Client: The target is a lipoyl-binding domain-containing protein from Pseudomonadota.

Target sequence: MSEIRIPEDCWDDDSEGAISTWYFDDGDKVESGDVVCEVMNEKVSTEITAPASGLLKIAVPAETPVKKGAVIASVSS

Starting antibody Fv, numbered sequentially along each chain: VH: QVQLQQSGPRLVRPSQTLSLTCAISGDSILSPGQAWSWIRQSPSRGLEWLGRTQYRREWSNDYAVSVKSRITVNPDTSRNQFTLQLNSVTPEDTALYYCARRKGRSRSGGFAYWGQGTLVTVSS VL: QSALTQPASVSGSPGQSITISCTGTSSDIGSRDYVSWYQQHPDKAPKVLLYDVSKRPSGVSSRFSGSKSGNTASLTISGLQAEDQADYHCSSYTDSNVYVFGGGTKLTVL

Predicted starting complex, target first:
Amino acid sequence: MSEIRIPEDCWDDDSEGAISTWYFDDGDKVESGDVVCEVMNEKVSTEITAPASGLLKIAVPAETPVKKGAVIASVSS
Amino acid sequence: QVQLQQSGPRLVRPSQTLSLTCAISGDSILSPGQAWSWIRQSPSRGLEWLGRTQYRREWSNDYAVSVKSRITVNPDTSRNQFTLQLNSVTPEDTALYYCARRKGRSRSGGFAYWGQGTLVTVSS
Amino acid sequence: QSALTQPASVSGSPGQSITISCTGTSSDIGSRDYVSWYQQHPDKAPKVLLYDVSKRPSGVSSRFSGSKSGNTASLTISGLQAEDQADYHCSSYTDSNVYVFGGGTKLTVL
């Protein structure tokens, strides 16, 4: 199982952001490197990729407040 | 419930352009990451995926090599539909044409939603 | 000619099991697990039976099962019933990021 996290360097401060869009549904099969979602705060929008291939389990739905470093999903093979 | 309703002419002359439309209900053509495909079926070649259009920040298209030089799949966001355009048709393009959507956004989910099919005959 | 090879026809008696094969290249099948199977009755659109080699959508009988070994995927139908008489198609999402289909298999239930 591999965790998908918002990168700690995703934006400069400690503000919260949100997942603006999930590009896959919960339980979908993804491959390593697939863009699975977009995260953003007031200033920055960043695409998040899958770290491994397997089944995506979404932990945080779109438009829910999140902090840098938060686990937002996992990939199990 | 997602439903796909096809329309378009059933007879096309050789060298002309085949045009078909797929209207979507129960979903949006702008659904992020969703892909909208055309698949055809003939006795000699069976099922054949032709191509798709997909919206993810911007529109992108992928086409089968066998038709890539002649095909266009266009979204129509105002009518919540998408079209197939196949140029320079020959009798080999005679087939039952379907529009289809994947089960989910995963490439591996299979085609769970199909239009009713349109038999297109290419003949002079 | 289809990218994936299926037998043209198979037959079985009610209650028996049958297996339909689907063979491609490493690029078509072997390197990924993106095989799907469809059942098609006359004058109907295909209905997905399996995806990701072996996963069944909700509402599909557990009599349908799938597997893959190397470049060959297999659909097994156990406990054959008259309504299983149909055409069966395999498909794969390939390394070239396109979908390919087999030529189809006509199943006759005797």

Consultant: All the structures and effects on binding here are computed predictions, not measurements.

Client: The first candidate has R to Y at VH position 107 and Y to G at VL position 34. In CDR-H3, R107 forms salt bridges with target E31 and D34; in CDR-L1, Y34 rests against target K29 and E31 and hydrogen-bonds to E31. Before I order it, does it hurt binding?

Consultant: Yes, predicted binding suffers, and no reliable pose emerges. Losing a positive charge and a hydrogen-bond donor beside acidic residues is a plausible cause, though the effects can't be separated. The starting design remains the template, the best so far on which each candidate is built.

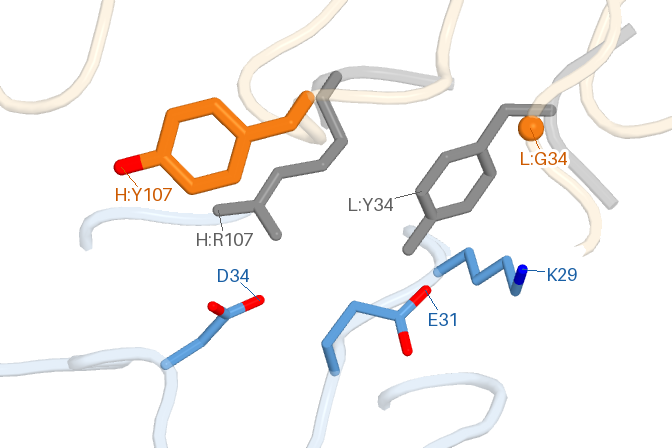
R to Y at VH position 107 and Y to G at VL position 34 near target K29, E31 and D34, with old side chains gray, new ones orange and target residues blue. The close-ups each come from a single predicted structure, whose polar contacts are dashed; the text counts only contacts that most of the models share.

Client: Could the same R to Y at VH position 107, paired with Y to F at VL position 34, weaken the interaction at that patch?

Consultant: Yes, it is predicted to weaken it greatly, again without a dependable pose. Phenylalanine keeps the ring but lacks the hydroxyl, and a ring alone apparently rescues nothing once VH R107 is gone.

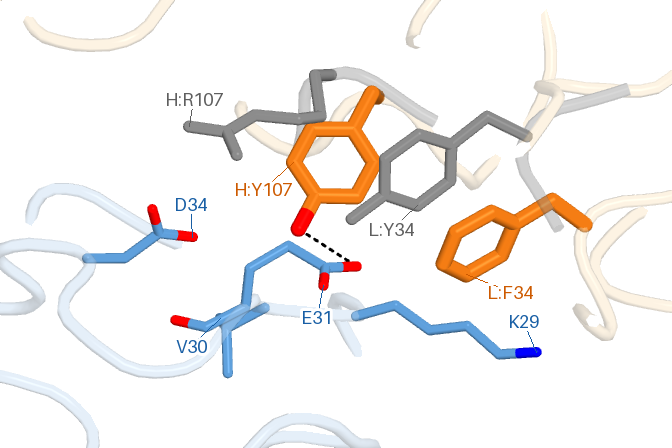
R to Y at VH position 107 and Y to F at VL position 34, with target K29, V30, E31 and D34.

Client: VH R105, in CDR-H3, lies against target Y23 and F24 and pairs with D25. Rate R to H at position 105 as positive, negative or null for affinity.

Consultant: Negative, by the prediction, with the binder's placement uncertain. Histidine is shorter and mostly uncharged, so it probably can't maintain the salt bridge.

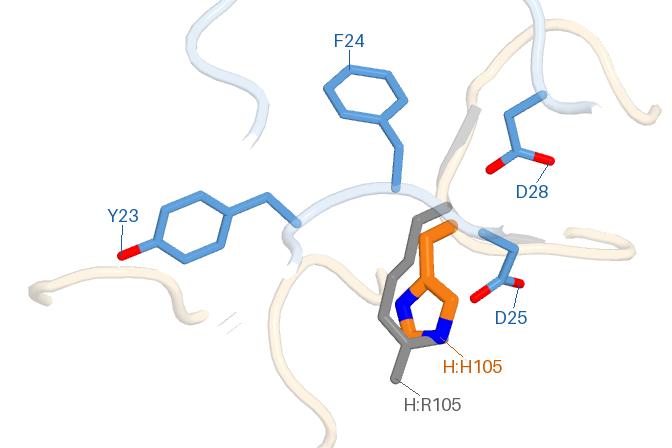
R to H at VH position 105, overlaid on the template's pose, with target Y23, F24, D25 and D28.

Client: Next are S to T at VH position 31, in CDR-H1, and G to S at VH position 109, in CDR-H3. Neither original residue touches the target consistently. Before they go on the order sheet, do they hurt binding?

Consultant: No, they are actually predicted to help, and this candidate becomes the template. VH T31 makes no lasting contact, VH S109 grazes target D28, and VH R105 gains a hydrogen bond to the backbone of target F24. Replacing a flexible glycine may steady the loop, but neither substitution can be credited alone.

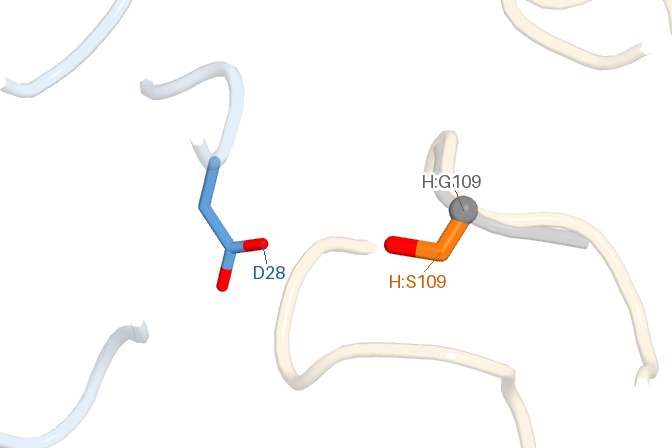
G to S at VH position 109, with target D28.

Client: VH R107 now leans on target E31 as well as pairing with E31 and D34. Could R to K at position 107 weaken the interaction?

Consultant: Yes, the expected loss is large, and no trustworthy pose remains. Charge alone seems insufficient: lysine lacks the broad guanidinium group that lets arginine engage neighboring carboxylates together.

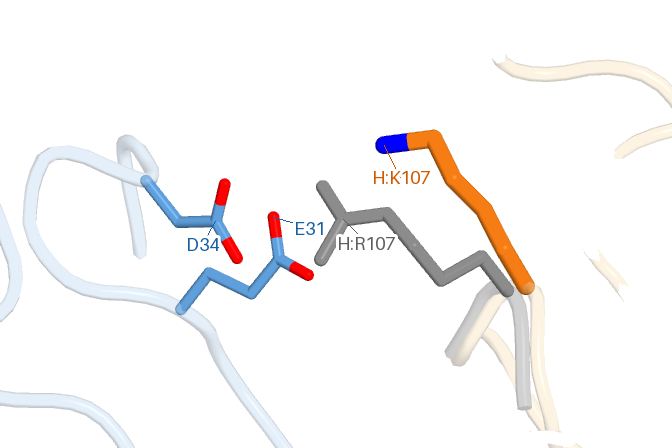
R to K at VH position 107, overlaid on the template's pose, with target E31 and D34.

Client: VH S108, in CDR-H3, only brushes target K29. How do you rate S to W at position 108 for affinity?

Consultant: Strongly negative, as modelled. Tryptophan packs against target K29, V30 and E31, and VH P32 meets target T21. However, VH S106 loses its backbone hydrogen bond to target D28, VH R107 its packing against target E31, and VL Y34 its packing against target K29. The bulky ring probably disturbs contacts worth more than those it adds.

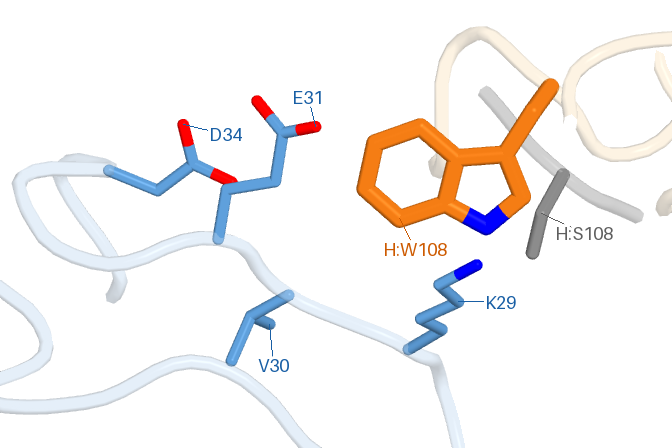
S to W at VH position 108, with target K29, V30, E31 and D34.

Client: VL V98, in CDR-L3, has no stable contact with the target. Before I order V to T at position 98, does it hurt binding?

Consultant: No, computed binding improves, so the substitution joins the template. Threonine is similar in size and more polar, but it doesn't engage the target either, so the contacts don't explain the gain.

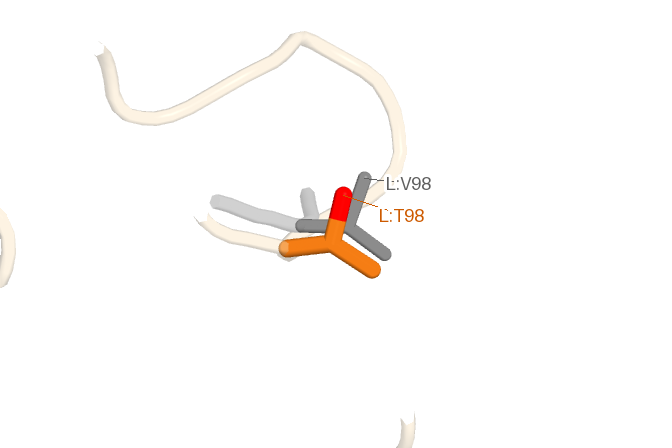
V to T at VL position 98, with no target residue near enough to draw.

Client: VH R56, in CDR-H2, sits against target Y23 and hydrogen-bonds to the backbone of target V35. VH G104, in CDR-H3, skims target D25 and D28. Could R to Y at position 56 with G to K at position 104 weaken the interaction?

Consultant: Yes, the prediction is much weaker, with no settled pose. Tyrosine may fail to replace the hydrogen bond, or lysine may crowd the loop; this pair can't tell us which matters.

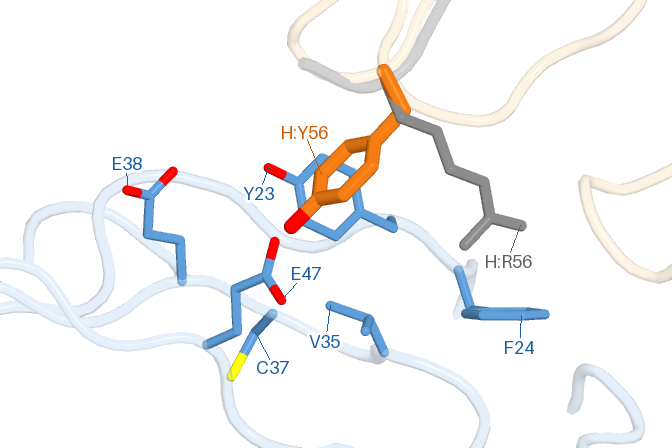
R to Y at VH position 56, overlaid on the template's pose, with target residues including Y23, F24 and V35.

Client: VH R102, in CDR-H3, makes no persistent target contact, while VL R32, in CDR-L1, forms a salt bridge with target E31. Rate R to L at VH position 102 plus R to Y at VL position 32.

Consultant: Very negative for predicted affinity, and the complex can't be placed with confidence. Losing the salt bridge is a reasonable suspect, although VH R102 could also matter by supporting its loop.

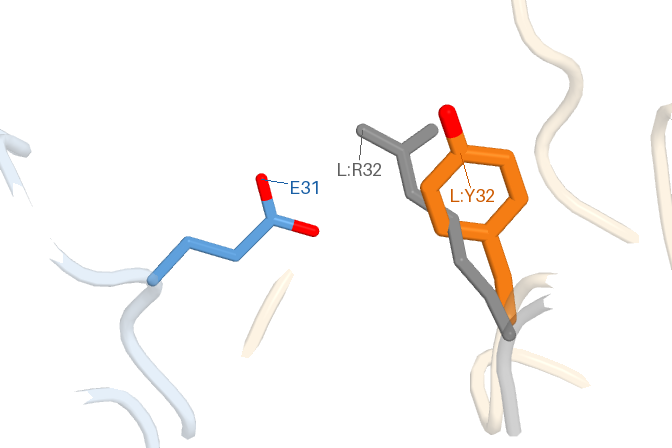
R to Y at VL position 32, overlaid on the template's pose, with target E31.

Client: In CDR-H3, VH S106 nestles against target D28, makes a backbone hydrogen bond to it, and bonds to the backbone of target K29. VH S109 just reaches D28. Before I order S to M at position 106 with S to R at position 109, do they hurt binding?

Consultant: Yes, modelled binding suffers badly, and there is no convincing pose. The loop runs close to the target here, so either larger side chain may lack room.

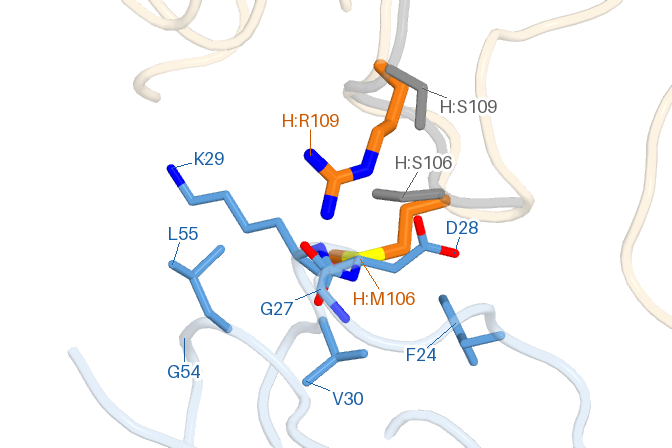
S to M at VH position 106 and S to R at VH position 109, overlaid on the template's pose, with target residues including F24, D28 and K29.

Client: Could S to G at VL position 31 and R to G at VL position 32 weaken the interaction? Of these CDR-L1 residues, only R32 steadily engages the target, at E31.

Consultant: Yes, a steep drop is predicted. Neither glycine holds a contact, though VL D33 gains a backbone hydrogen bond to target K29. The missing salt bridge, a floppier loop, or both could be responsible.

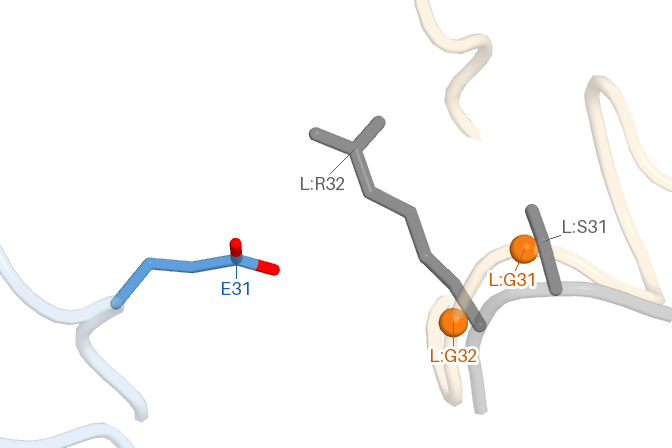
S to G at VL position 31 and R to G at VL position 32, with target E31.

Client: Back to VH R56, which contacts target Y23 and the V35 backbone. Is R to I at position 56 positive, negative or null?

Consultant: Heavily negative for computed affinity. Isoleucine still meets Y23, but the bond to V35 disappears, the pose shifts, and VH R105 loses a backbone hydrogen bond to target D28. Hydrophobic contact alone seems inadequate; arginine's polar tip may help orient the binder.

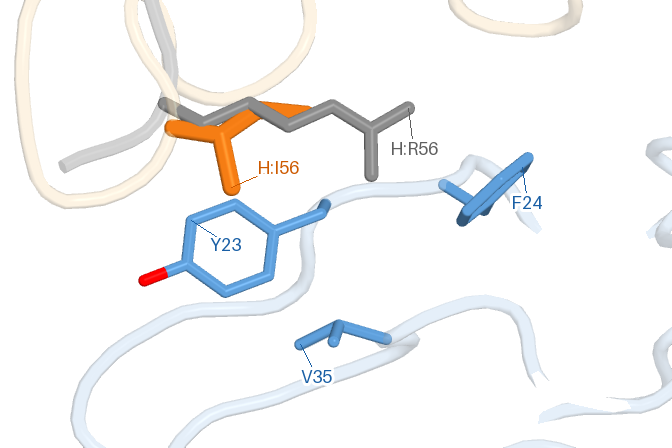
R to I at VH position 56, with target Y23, F24 and V35.

Client: R to I at VH position 107 replaces the partner of target E31 and D34. Before I add it to the order, does it hurt binding?

Consultant: Yes, predicted binding falls sharply, leaving no clear pose. A hydrocarbon side chain presumably offers those carboxylates nothing to pair with.

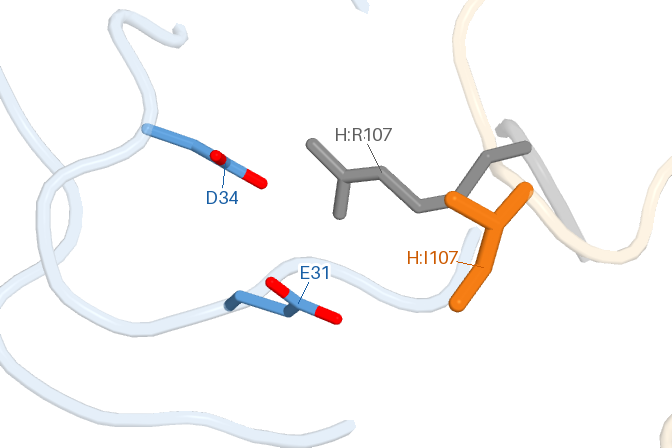
R to I at VH position 107, with target E31 and D34.

Client: Could R to V at VH position 107, facing the same acidic pair, weaken the interaction?

Consultant: Yes, it is expected to weaken it severely, with the pose unresolved. Valine is small as well as uncharged, which suggests the trouble lies in losing arginine's reach and chemistry more than in crowding.

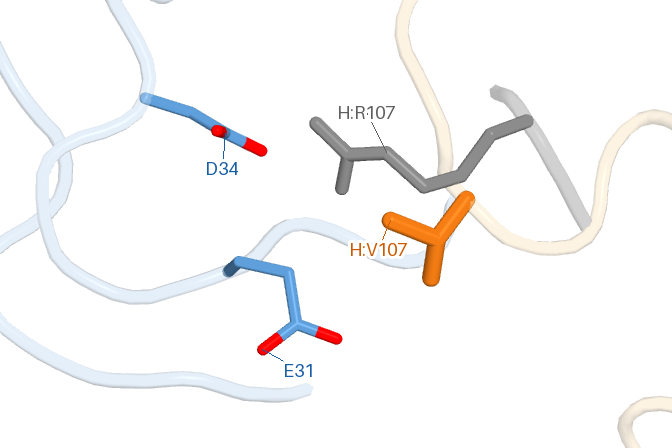
R to V at VH position 107, with target E31 and D34.

Client: VL D52, in CDR-L2, has only glancing contact with target K29. Rate D to T at position 52 for affinity.

Consultant: Strongly negative in the prediction, with no reliable arrangement of the complex. So faint a contact hardly explains that, but aspartate's negative charge may attract the lysine without a close salt bridge.

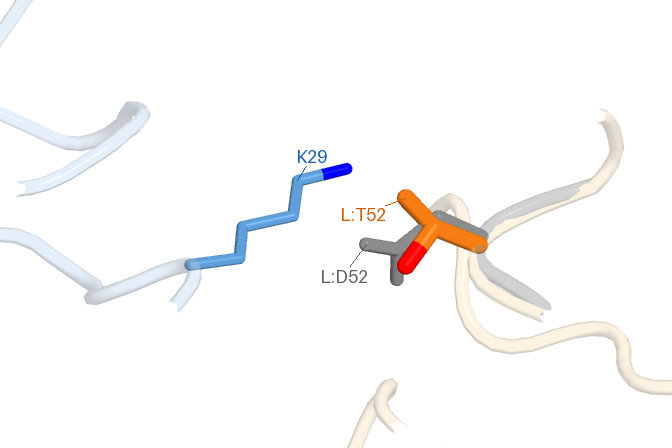
D to T at VL position 52, overlaid on the template's pose, with target K29.

Client: VH R105 now lies along target Y23, F24 and D25, pairs with D25, hydrogen-bonds to the W22 and F24 backbones, and makes a backbone hydrogen bond to D28. Before I order R to M at position 105, does it hurt binding?

Consultant: Yes, modelled binding suffers greatly, and the pose becomes uncertain. Methionine is long and flexible enough to pack, so the likely deficit is arginine's charged, hydrogen-bonding tip.

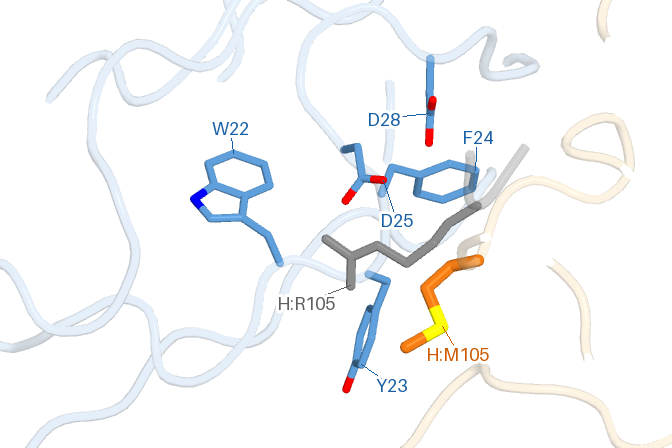
R to M at VH position 105, with target W22, Y23, F24, D25 and D28.

Client: VL K55, in CDR-L2, lightly touches target G27 and L55. Could K to R at position 55 weaken the interaction?

Consultant: Unlikely; it is predicted to strengthen it, and this becomes the template. The arginine hydrogen-bonds to the backbone of target G27, and VL D52 now settles against target K29. Its longer reach probably makes that bond possible while preserving the charge.

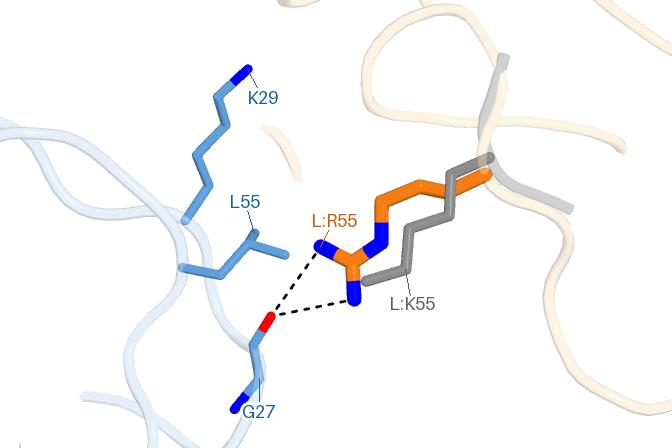
K to R at VL position 55, with target G27, K29 and L55.

Client: VH R105 keeps its network with target W22 through D25 and with D28. How do you rate R to Y at position 105?

Consultant: Very negative for expected affinity, with no dependable pose. A ring might suit the aromatic neighbors, but it apparently can't stand in for the salt bridge and the bonds to the target's backbone.

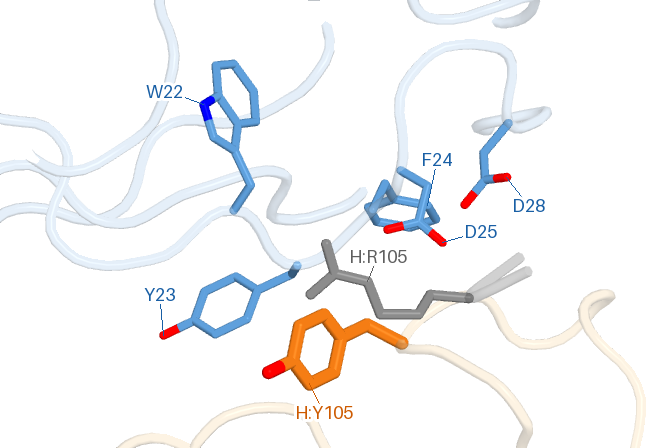
R to Y at VH position 105, with target W22, Y23, F24, D25 and D28.

Client: Which design comes out best overall?

Consultant: The current template, carrying S to T at VH position 31, G to S at VH position 109, V to T at VL position 98 and K to R at VL position 55. Its predicted binding is far better than the starting design's, and its interface is modelled with confidence.

Its sequence: VH: QVQLQQSGPRLVRPSQTLSLTCAISGDSILTPGQAWSWIRQSPSRGLEWLGRTQYRREWSNDYAVSVKSRITVNPDTSRNQFTLQLNSVTPEDTALYYCARRKGRSRSSGFAYWGQGTLVTVSS VL: QSALTQPASVSGSPGQSITISCTGTSSDIGSRDYVSWYQQHPDKAPKVLLYDVSRRPSGVSSRFSGSKSGNTASLTISGLQAEDQADYHCSSYTDSNTYVFGGGTKLTVL

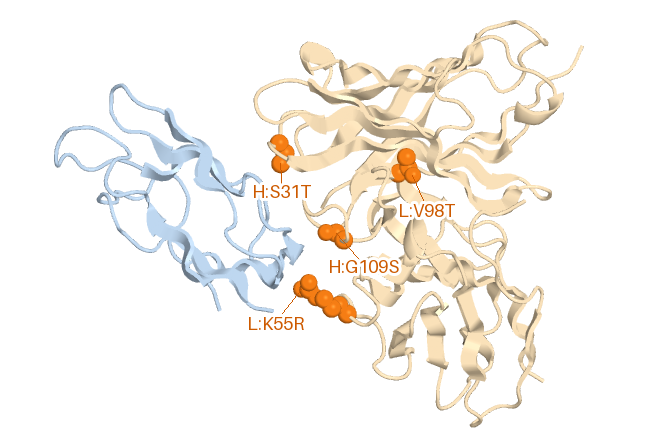
The whole final complex, with the target pale blue, the binder pale orange and side chains that differ from the start as orange spheres.

Client: So what does this target want from a binder?

Consultant: The predictions favor arginines that reach its acidic side chains and exposed backbone. VH R105, at target W22 through D25, and VH R107, at target E31 and D34, are central: every replacement fares worse, even lysine at position 107. Arginine is also preferred at VH position 56 and VL position 55, where it bonds to the backbones of target V35 and G27 respectively. VH R57 pairs with target E38 and E47, though no candidate tests it.

Around these, the predictions favor keeping acidic VL D52 beside target K29. They also support VL R32 and Y34 at target E31, and small VH S106 at target D28, although those residues change only in paired substitutions. Avoid bulk at VH position 108 and probably its small neighbors, and avoid trading charged or hydrogen-bonding groups for hydrophobic ones. The predicted gains come from modest substitutions at or beyond the edge of the interface that leave its polar network intact.